Interviewer: The target is a putative ModE-family transcriptional regulator from Desulfobacterales.

Target sequence: MRIKVKVSIINNSGVPVMGPGPLDLLAKVKEHSSISQAAKGMNLSYVKALNMLNRLEKSLGHKLFLRRRGGNDRGGTELTPFAEYYLDHYSNLEKRVTEFANAEFQSFLKEIESRGEDSRN

Starting minibinder: SDLEELAKEFAQFLRKRGVKNPVVYEKDGEIKYKGRPGQITQEQFQRLFNRFMMGDYDDDDEQ

Predicted structure:
């Protein structure tokens, strides 16, 4: 039995601005150097992927890409230094939160299983 | 990126979630929803749109 944990960043109005989707998309753009290929890897239309990235840029207040050849570039899309830094540190944040939650969940299961033994009598 | 195309994609997303004949359109750089009484509220629309824009991840079905 495993706990499922989703890490999202919300703004002060409660609106999500970062989470698993945009994280995976950024990582795939870095991997492929292509927004189009990243979108395919996530089963997203190019239009949706582009708008997710634009929304993320607006929320962060920083450009995420150095080169965009005509908008739907098949190659040559590079992350800015800010985007690289953000991707790395957000990935580490998510990993640490997830690892902590999984450890806490295992402790929870042990406590419940011990109580369940007593209750069967 | 063409917000009109995005509006059409979101309309499909709503239809898959049981919203009948959703009217989703772009105006002044924003995606808008013209809901009928008895359909989803504007608050529910906004929540679904925010979820849609986060990638519509399959393991993100909670509120």
């Amino acid at each position: 039995m495993r706990i499922k944990v989703k890490v999202s960043i919300i703004n002060n109005s409660g609106v999500p601005v970062m989470g698993p989707g945009p994280l995976d998309l950024l990582a795939k753009v870095k991997e492929h150097s292509s927004i189009s290929q990243a979108a395919k890897g996530m089963n997203l239309s190019y239009v949706k992927a582009l708008n997710m990235l634009n929304r993320l840029e607006k929320s962060l207040g920083h450009k995420l890409f150095l080169r965009r050849r005509g908008g739907n570039d098949r190659g040559g899309t590079e992350l800015t230094p800010f985007a690289e830094y953000y991707l790395d540190h957000y990935s580490n944040l998510e990993k640490r939160v997830t690892e902590f939650a999984n450890a806490e969940f295992q402790s929870f299961l042990k406590e419940i299983e011990s109580r369940g033994e007593d209750s069967r009598n | 990126s063409d917000l009109e195309e995005l509006a059409k994609e979101f309309a499909q997303f709503l239809r898959k979630r049981g919203v009948k004949n959703p009217v989703v359109y772009e105006k002044d750089g924003e995606i808008k929803y013209k809901g009928r009484p008895g359909q989803i509220t504007q608050e529910q629309f906004q929540r679904l749109f925010n979820r849609f824009m986060m990638g519509d991840y399959d393991d993100d079905d909670e509120q």

Designer: Every structure here, and every gain, loss or lack of change, is computed rather than measured.

Interviewer: The first round is Leu3→Tyr, in the binder's first helix, where leucine only grazes the target's Asn51. What happens?

Designer: It ranks lower than the starting design, which remains the parent sequence, the best so far and the basis for the next substitution. Tyr3 finds no lasting contact, although binder Met54 picks up target Val17. The larger ring may add bulk with nothing to rest against.

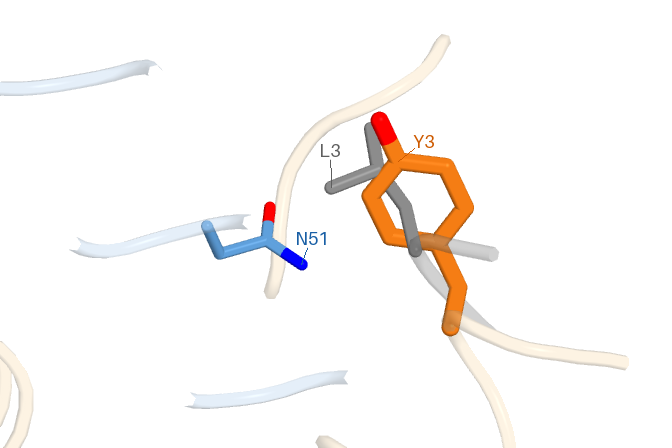
Leu3→Tyr beside target Asn51, with the old side chain gray, the new one orange and the target residue blue. In every panel, a dashed line is a polar contact in that particular model; a bond that most other predictions lack is treated as absent in the text.

Interviewer: What about Met53→Asp + Asp59→Gln? Met53, in the second helix, lies against target Asn51, Met52 and Arg55, while Asp59, in the following loop, has no regular partner.

Designer: The pair is predicted to be harmful. Asp53 forms salt bridges with target Lys48 and Arg55 but leaves Asn51 and Met52. Gln59 merely brushes target Lys4 and Lys6, and binder Tyr57 loses its hydrogen bond to target Asp24. Charge pairing may not repay the lost nonpolar packing, though neither substitution is isolated.

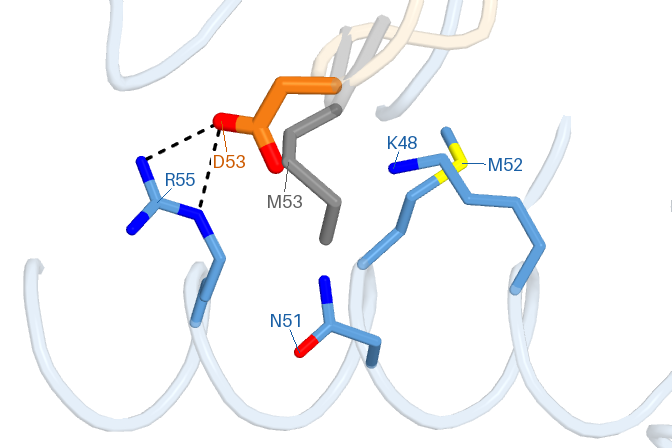
Met53→Asp among target Lys48, Asn51, Met52 and Arg55.

Interviewer: And Met53→Arg alone, at that patch of target Asn51, Met52 and Arg55?

Designer: That ranks far lower than the parent sequence. The binder cannot be placed reliably, so there are no new contacts to read. Like aspartate, arginine brings charge to a spot that seems to prefer a nonpolar chain, and target Arg55 may also repel it.

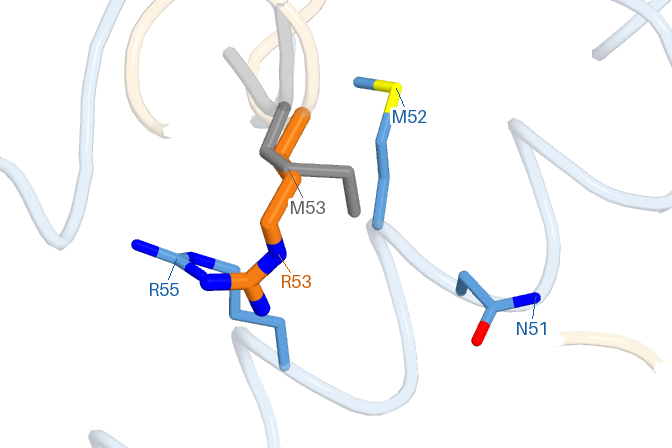
Met53→Arg laid onto the earlier pose, with target Asn51, Met52 and Arg55.

Interviewer: Asn50, in the binder's second helix, rests on target Pro16 and hydrogen-bonds to Arg55. How does Asn50→Asp fare?

Designer: It is predicted to be harmless but brings no gain, so asparagine stays. Asp50 still meets target Pro16 and makes a salt bridge with Arg55. The cost of drawing a charge partly out of water may cancel the added attraction.

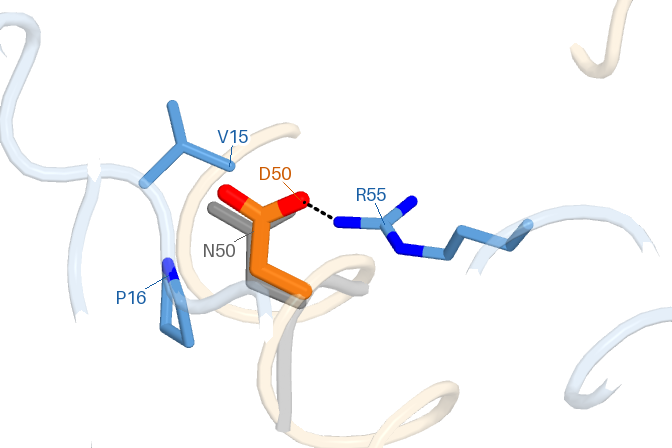
Asn50→Asp near target Val15, Pro16 and Arg55.

Interviewer: Next is Asp60→Trp, in the binder's loop, where aspartate skims target Lys4 and Lys6.

Designer: The ranking is about the same, and the parent sequence stands. Tryptophan lies against those lysines, while binder Tyr57 loses its hydrogen bond to target Asp24. The gain and the loss possibly offset each other.

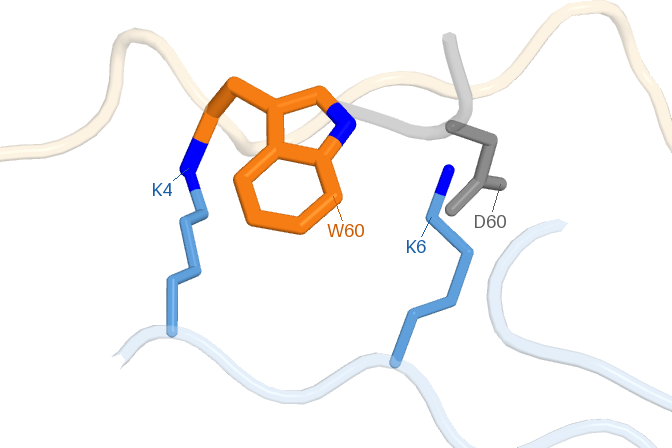
Asp60→Trp by target Lys4 and Lys6, with the old binder laid onto the new pose.

Interviewer: In the first helix, binder Leu6 presses against target Lys48 and Asn51. What does Leu6→Thr do?

Designer: It is predicted to be very harmful, and no dependable arrangement of the complex emerges. Threonine is shorter, more polar and less suited to helices, so it probably cannot supply leucine's packing.

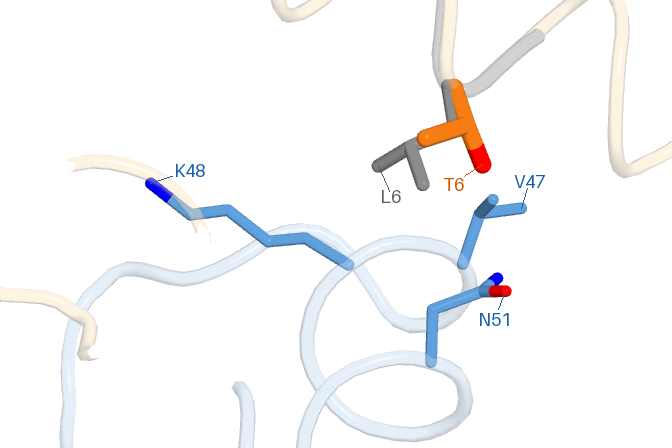
Leu6→Thr laid onto the earlier pose, with target Val47, Lys48 and Asn51.

Interviewer: Met54, in the binder's second helix, nestles against target Pro16, Met18 and Pro22. What about Met54→Asp?

Designer: The variant ranks lower. Asp54 makes only glancing contacts, including along the target stretch from Gly19 to Pro22, though binder Asp2 now meets target Val47. A short, charged side chain seems a poor match for a surface of proline and methionine.

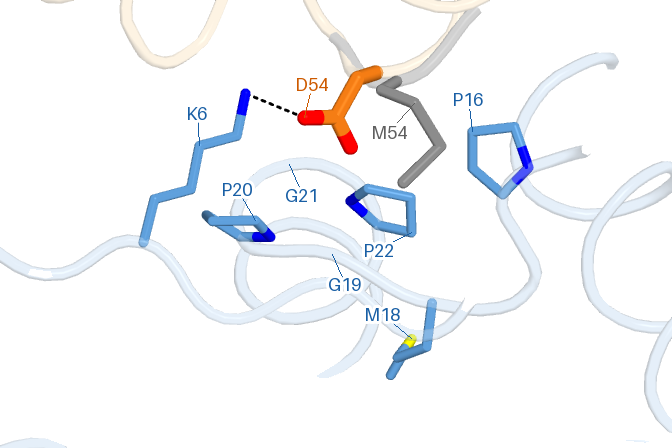
Met54→Asp with target residues including Pro16, Met18, Gly19 and Pro22.

Interviewer: Binder Phe52, in the same helix, leans on target Lys48 and shares a backbone hydrogen bond with it. How does Phe52→Tyr compare?

Designer: It ranks higher and becomes the parent sequence. Tyr52 keeps the same contacts, so they do not explain the improvement. Elsewhere, binder Asp56 gains a salt bridge to target Lys6, while binder Tyr57 lets go of target Pro20, Gly21 and Asp24. The added hydroxyl may act indirectly, by favoring another arrangement of the loop.

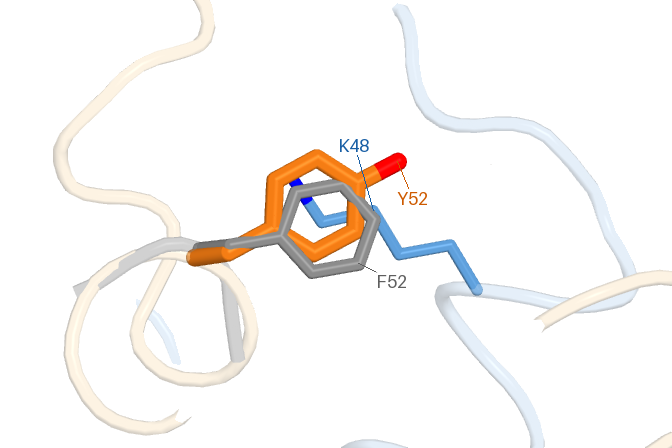
Phe52→Tyr beside target Lys48.

Interviewer: Now Met54→Leu + Asp58→Asn. In this parent sequence, Met54 covers target Pro16, Val17, Met18 and Pro22. Asp58, in the binder's loop, touches target Leu44 and forms a salt bridge with Lys48.

Designer: Together they are predicted to be harmful. Leu54 keeps those neighbors and adds a backbone-to-backbone hydrogen bond with target Gly21, but Asn58 only grazes target Lys6. Binder Met53 also reaches target Lys48. The lost salt bridge or leucine's different shape could be responsible, and this round cannot separate them.

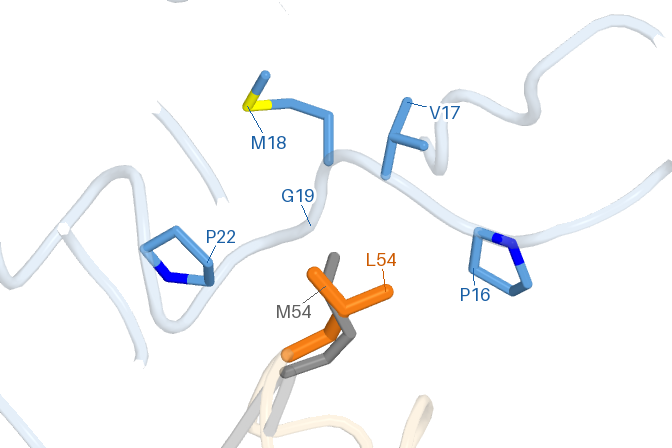
Met54→Leu with target Pro16, Val17, Met18, Gly19 and Pro22.

Interviewer: Gly55 begins the binder's loop and makes faint contact with target Met52. What comes of Gly55→Leu?

Designer: This substitution is predicted to be helpful and is carried forward. Leu55 settles against target Gly21, Leu44 and Met52. Glycine has no side chain to offer, so leucine probably helps by covering nonpolar surface that was within reach but underused.

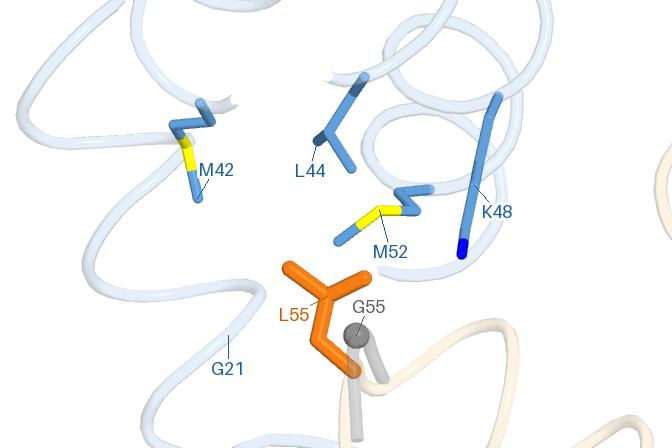
Gly55→Leu among target Gly21, Met42, Leu44, Lys48 and Met52.

Interviewer: What about Asp2→Met + Leu3→Val, in the first helix? Asp2 lightly touches target Val47 and Leu50, and binder Leu3 still grazes target Asn51.

Designer: The pair ranks higher, and both enter the parent sequence. Met2 lies across target Tyr46, Val47 and Leu50, with a backbone hydrogen bond to Asn51. Binder Val3 stays marginal, and binder Glu9 gains contact with target Val47. Methionine on that hydrophobic patch is a plausible explanation, but neither substitution is tried alone, so the credit belongs to the pair.

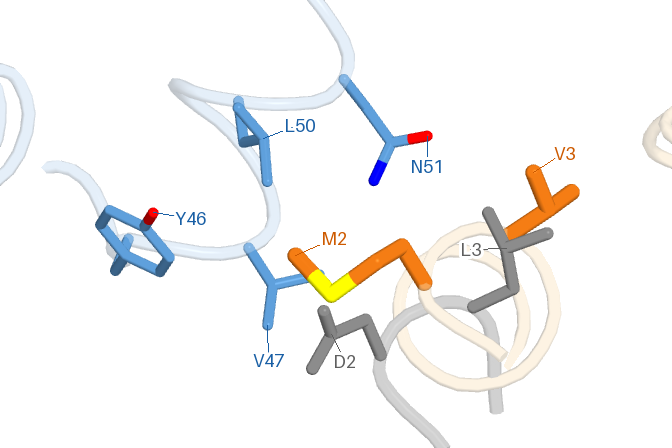
Asp2→Met + Leu3→Val near target Tyr46, Val47, Leu50 and Asn51.

Interviewer: At the binder's tail, Gln63 just reaches target Asn43. Does Gln63→Ser matter?

Designer: It ranks about level with the parent sequence and is not kept. Ser63 has no consistent contact, which suggests that this end contributes little with either side chain.

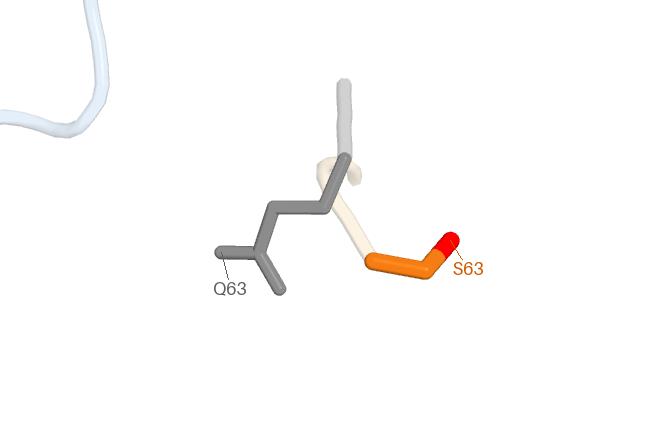
Gln63→Ser, with the old binder laid onto the new pose and no target residue close enough to draw.

Interviewer: Then comes Met54→Leu by itself, with the methionine still on target Pro16, Val17, Met18 and Pro22.

Designer: Alone, it ranks lower. Leu54 holds target Pro16, Met18 and Pro22 but misses Val17. It kept that contact in the earlier pair, so the cause may be subtler: a branched chain probably follows this surface less closely than flexible methionine.

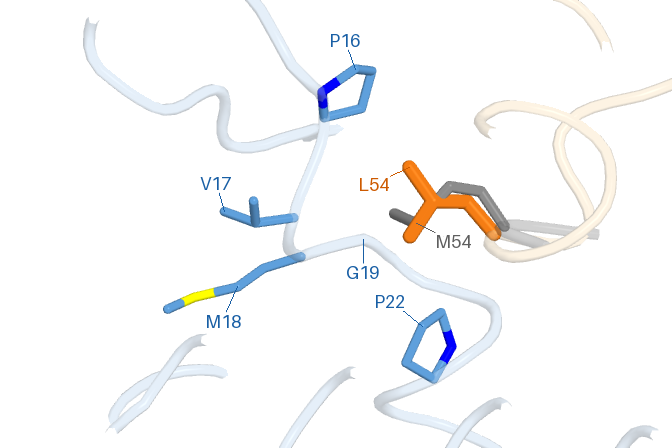
Met54→Leu beside target Pro16, Val17, Met18 and Pro22.

Interviewer: And Asn50→Trp + Met54→Val? Asn50 now rests only on target Pro16, and binder Met54 has the same partners as before.

Designer: That combination is predicted to be very harmful. Trp50 spreads over target Val15 and Pro16, while Val54 retains only target Pro16 and Pro22. Valine's short reach could be the cause, though this pair alone cannot show it.

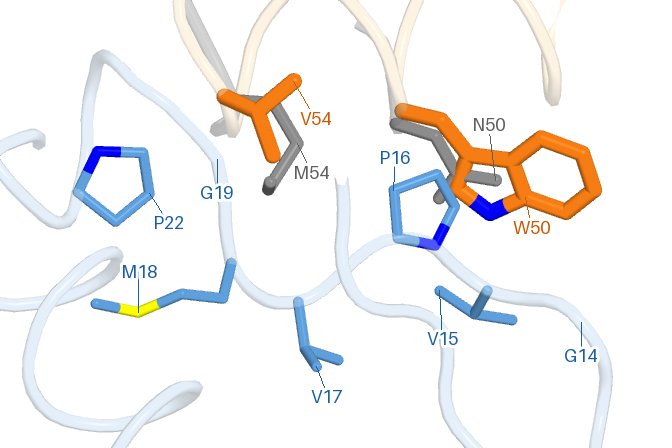
Asn50→Trp + Met54→Val with target residues including Val15, Pro16, Met18 and Pro22.

Interviewer: Glu5, in the binder's first helix, sits against target Val47. What happens with Glu5→Lys?

Designer: The charge reversal is predicted to be harmless, with no advantage, so glutamate remains. Lys5 rests on the same valine. That contact likely uses the carbon stem both side chains share, leaving the charge unimportant.

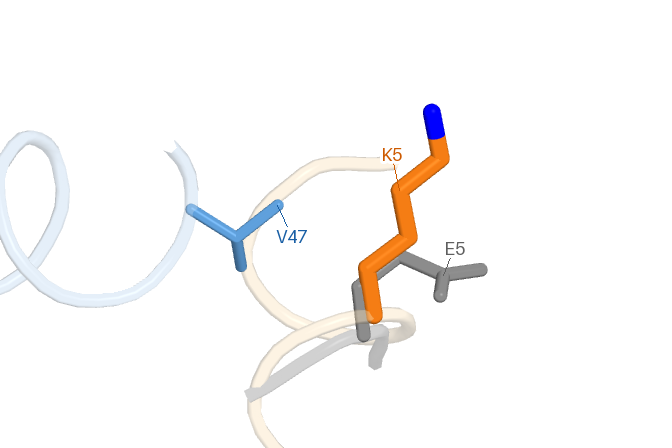
Glu5→Lys beside target Val47.

Interviewer: What does Met54→Val do on its own, where methionine meets target Pro16, Val17, Met18 and Pro22?

Designer: It ranks far lower, so valine is damaging even without Trp50. Val54 loses target Met18. Farther away, binder Met2 loses its hydrogen bond to target Asn51, and binder Glu9 comes off target Val47. A short side chain that branches close to the backbone may fit badly enough to shift the whole binder.

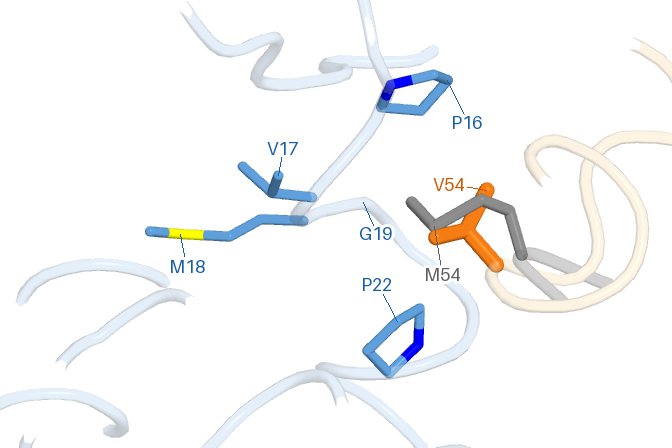
Met54→Val with target Pro16, Val17, Met18, Gly19 and Pro22.

Interviewer: And Leu6→Lys, replacing the leucine that lies against target Lys48 and Asn51?

Designer: The predicted effect is very harmful, and the binder has no trustworthy placement. A positive charge could be repelled by target Lys48, but uncharged threonine also fares badly, so losing leucine's nonpolar packing is the likelier common cause.

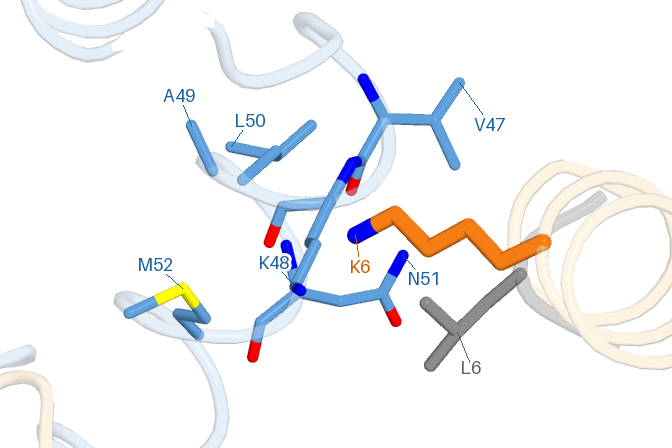
Leu6→Lys laid onto the earlier pose, with target residues including Val47, Lys48 and Asn51.

Interviewer: Which design comes out best overall?

Designer: The one carrying Asp2→Met + Leu3→Val + Phe52→Tyr + Gly55→Leu. It ranks far higher than the start, and its interface is predicted with confidence.

Final sequence: SMVEELAKEFAQFLRKRGVKNPVVYEKDGEIKYKGRPGQITQEQFQRLFNRYMMLDYDDDDEQ

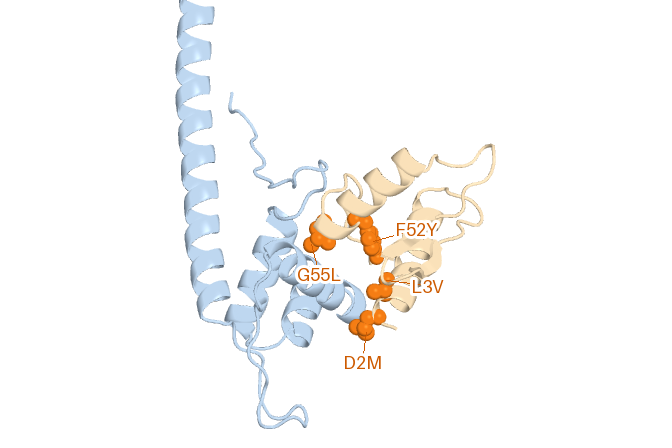
The whole final complex, with the target pale blue, the binder pale orange and side chains that differ from the start as orange spheres.

Interviewer: So what does this target want from a binder?

Designer: The predictions favor nonpolar side chains of the right shape. From the binder's first helix, Met2 and Leu6 cover the target helix that includes Tyr46, Val47, Lys48 and Asn51. From the second, Met53 lies on target Asn51, Met52 and Arg55, and Met54 on target Pro16, Val17, Met18 and Pro22. Binder position 54 appears to need a long, unbranched chain, since even leucine ranks lower. Leucine is favored over glycine at binder position 55, and tyrosine over phenylalanine at 52.

Modelled polar links surround this core, from binder Glu9, Asp56 and Tyr57 to target Ser45, Lys6 and Lys48 respectively, though none is tested directly. Binder positions 5, 50, 60 and 63 tolerate the single substitutions tried without benefit. The predictions argue against a bulky ring at binder position 3, branched chains at 54, and polar or charged replacements at 6, 53 and 54, even where a new salt bridge is on offer.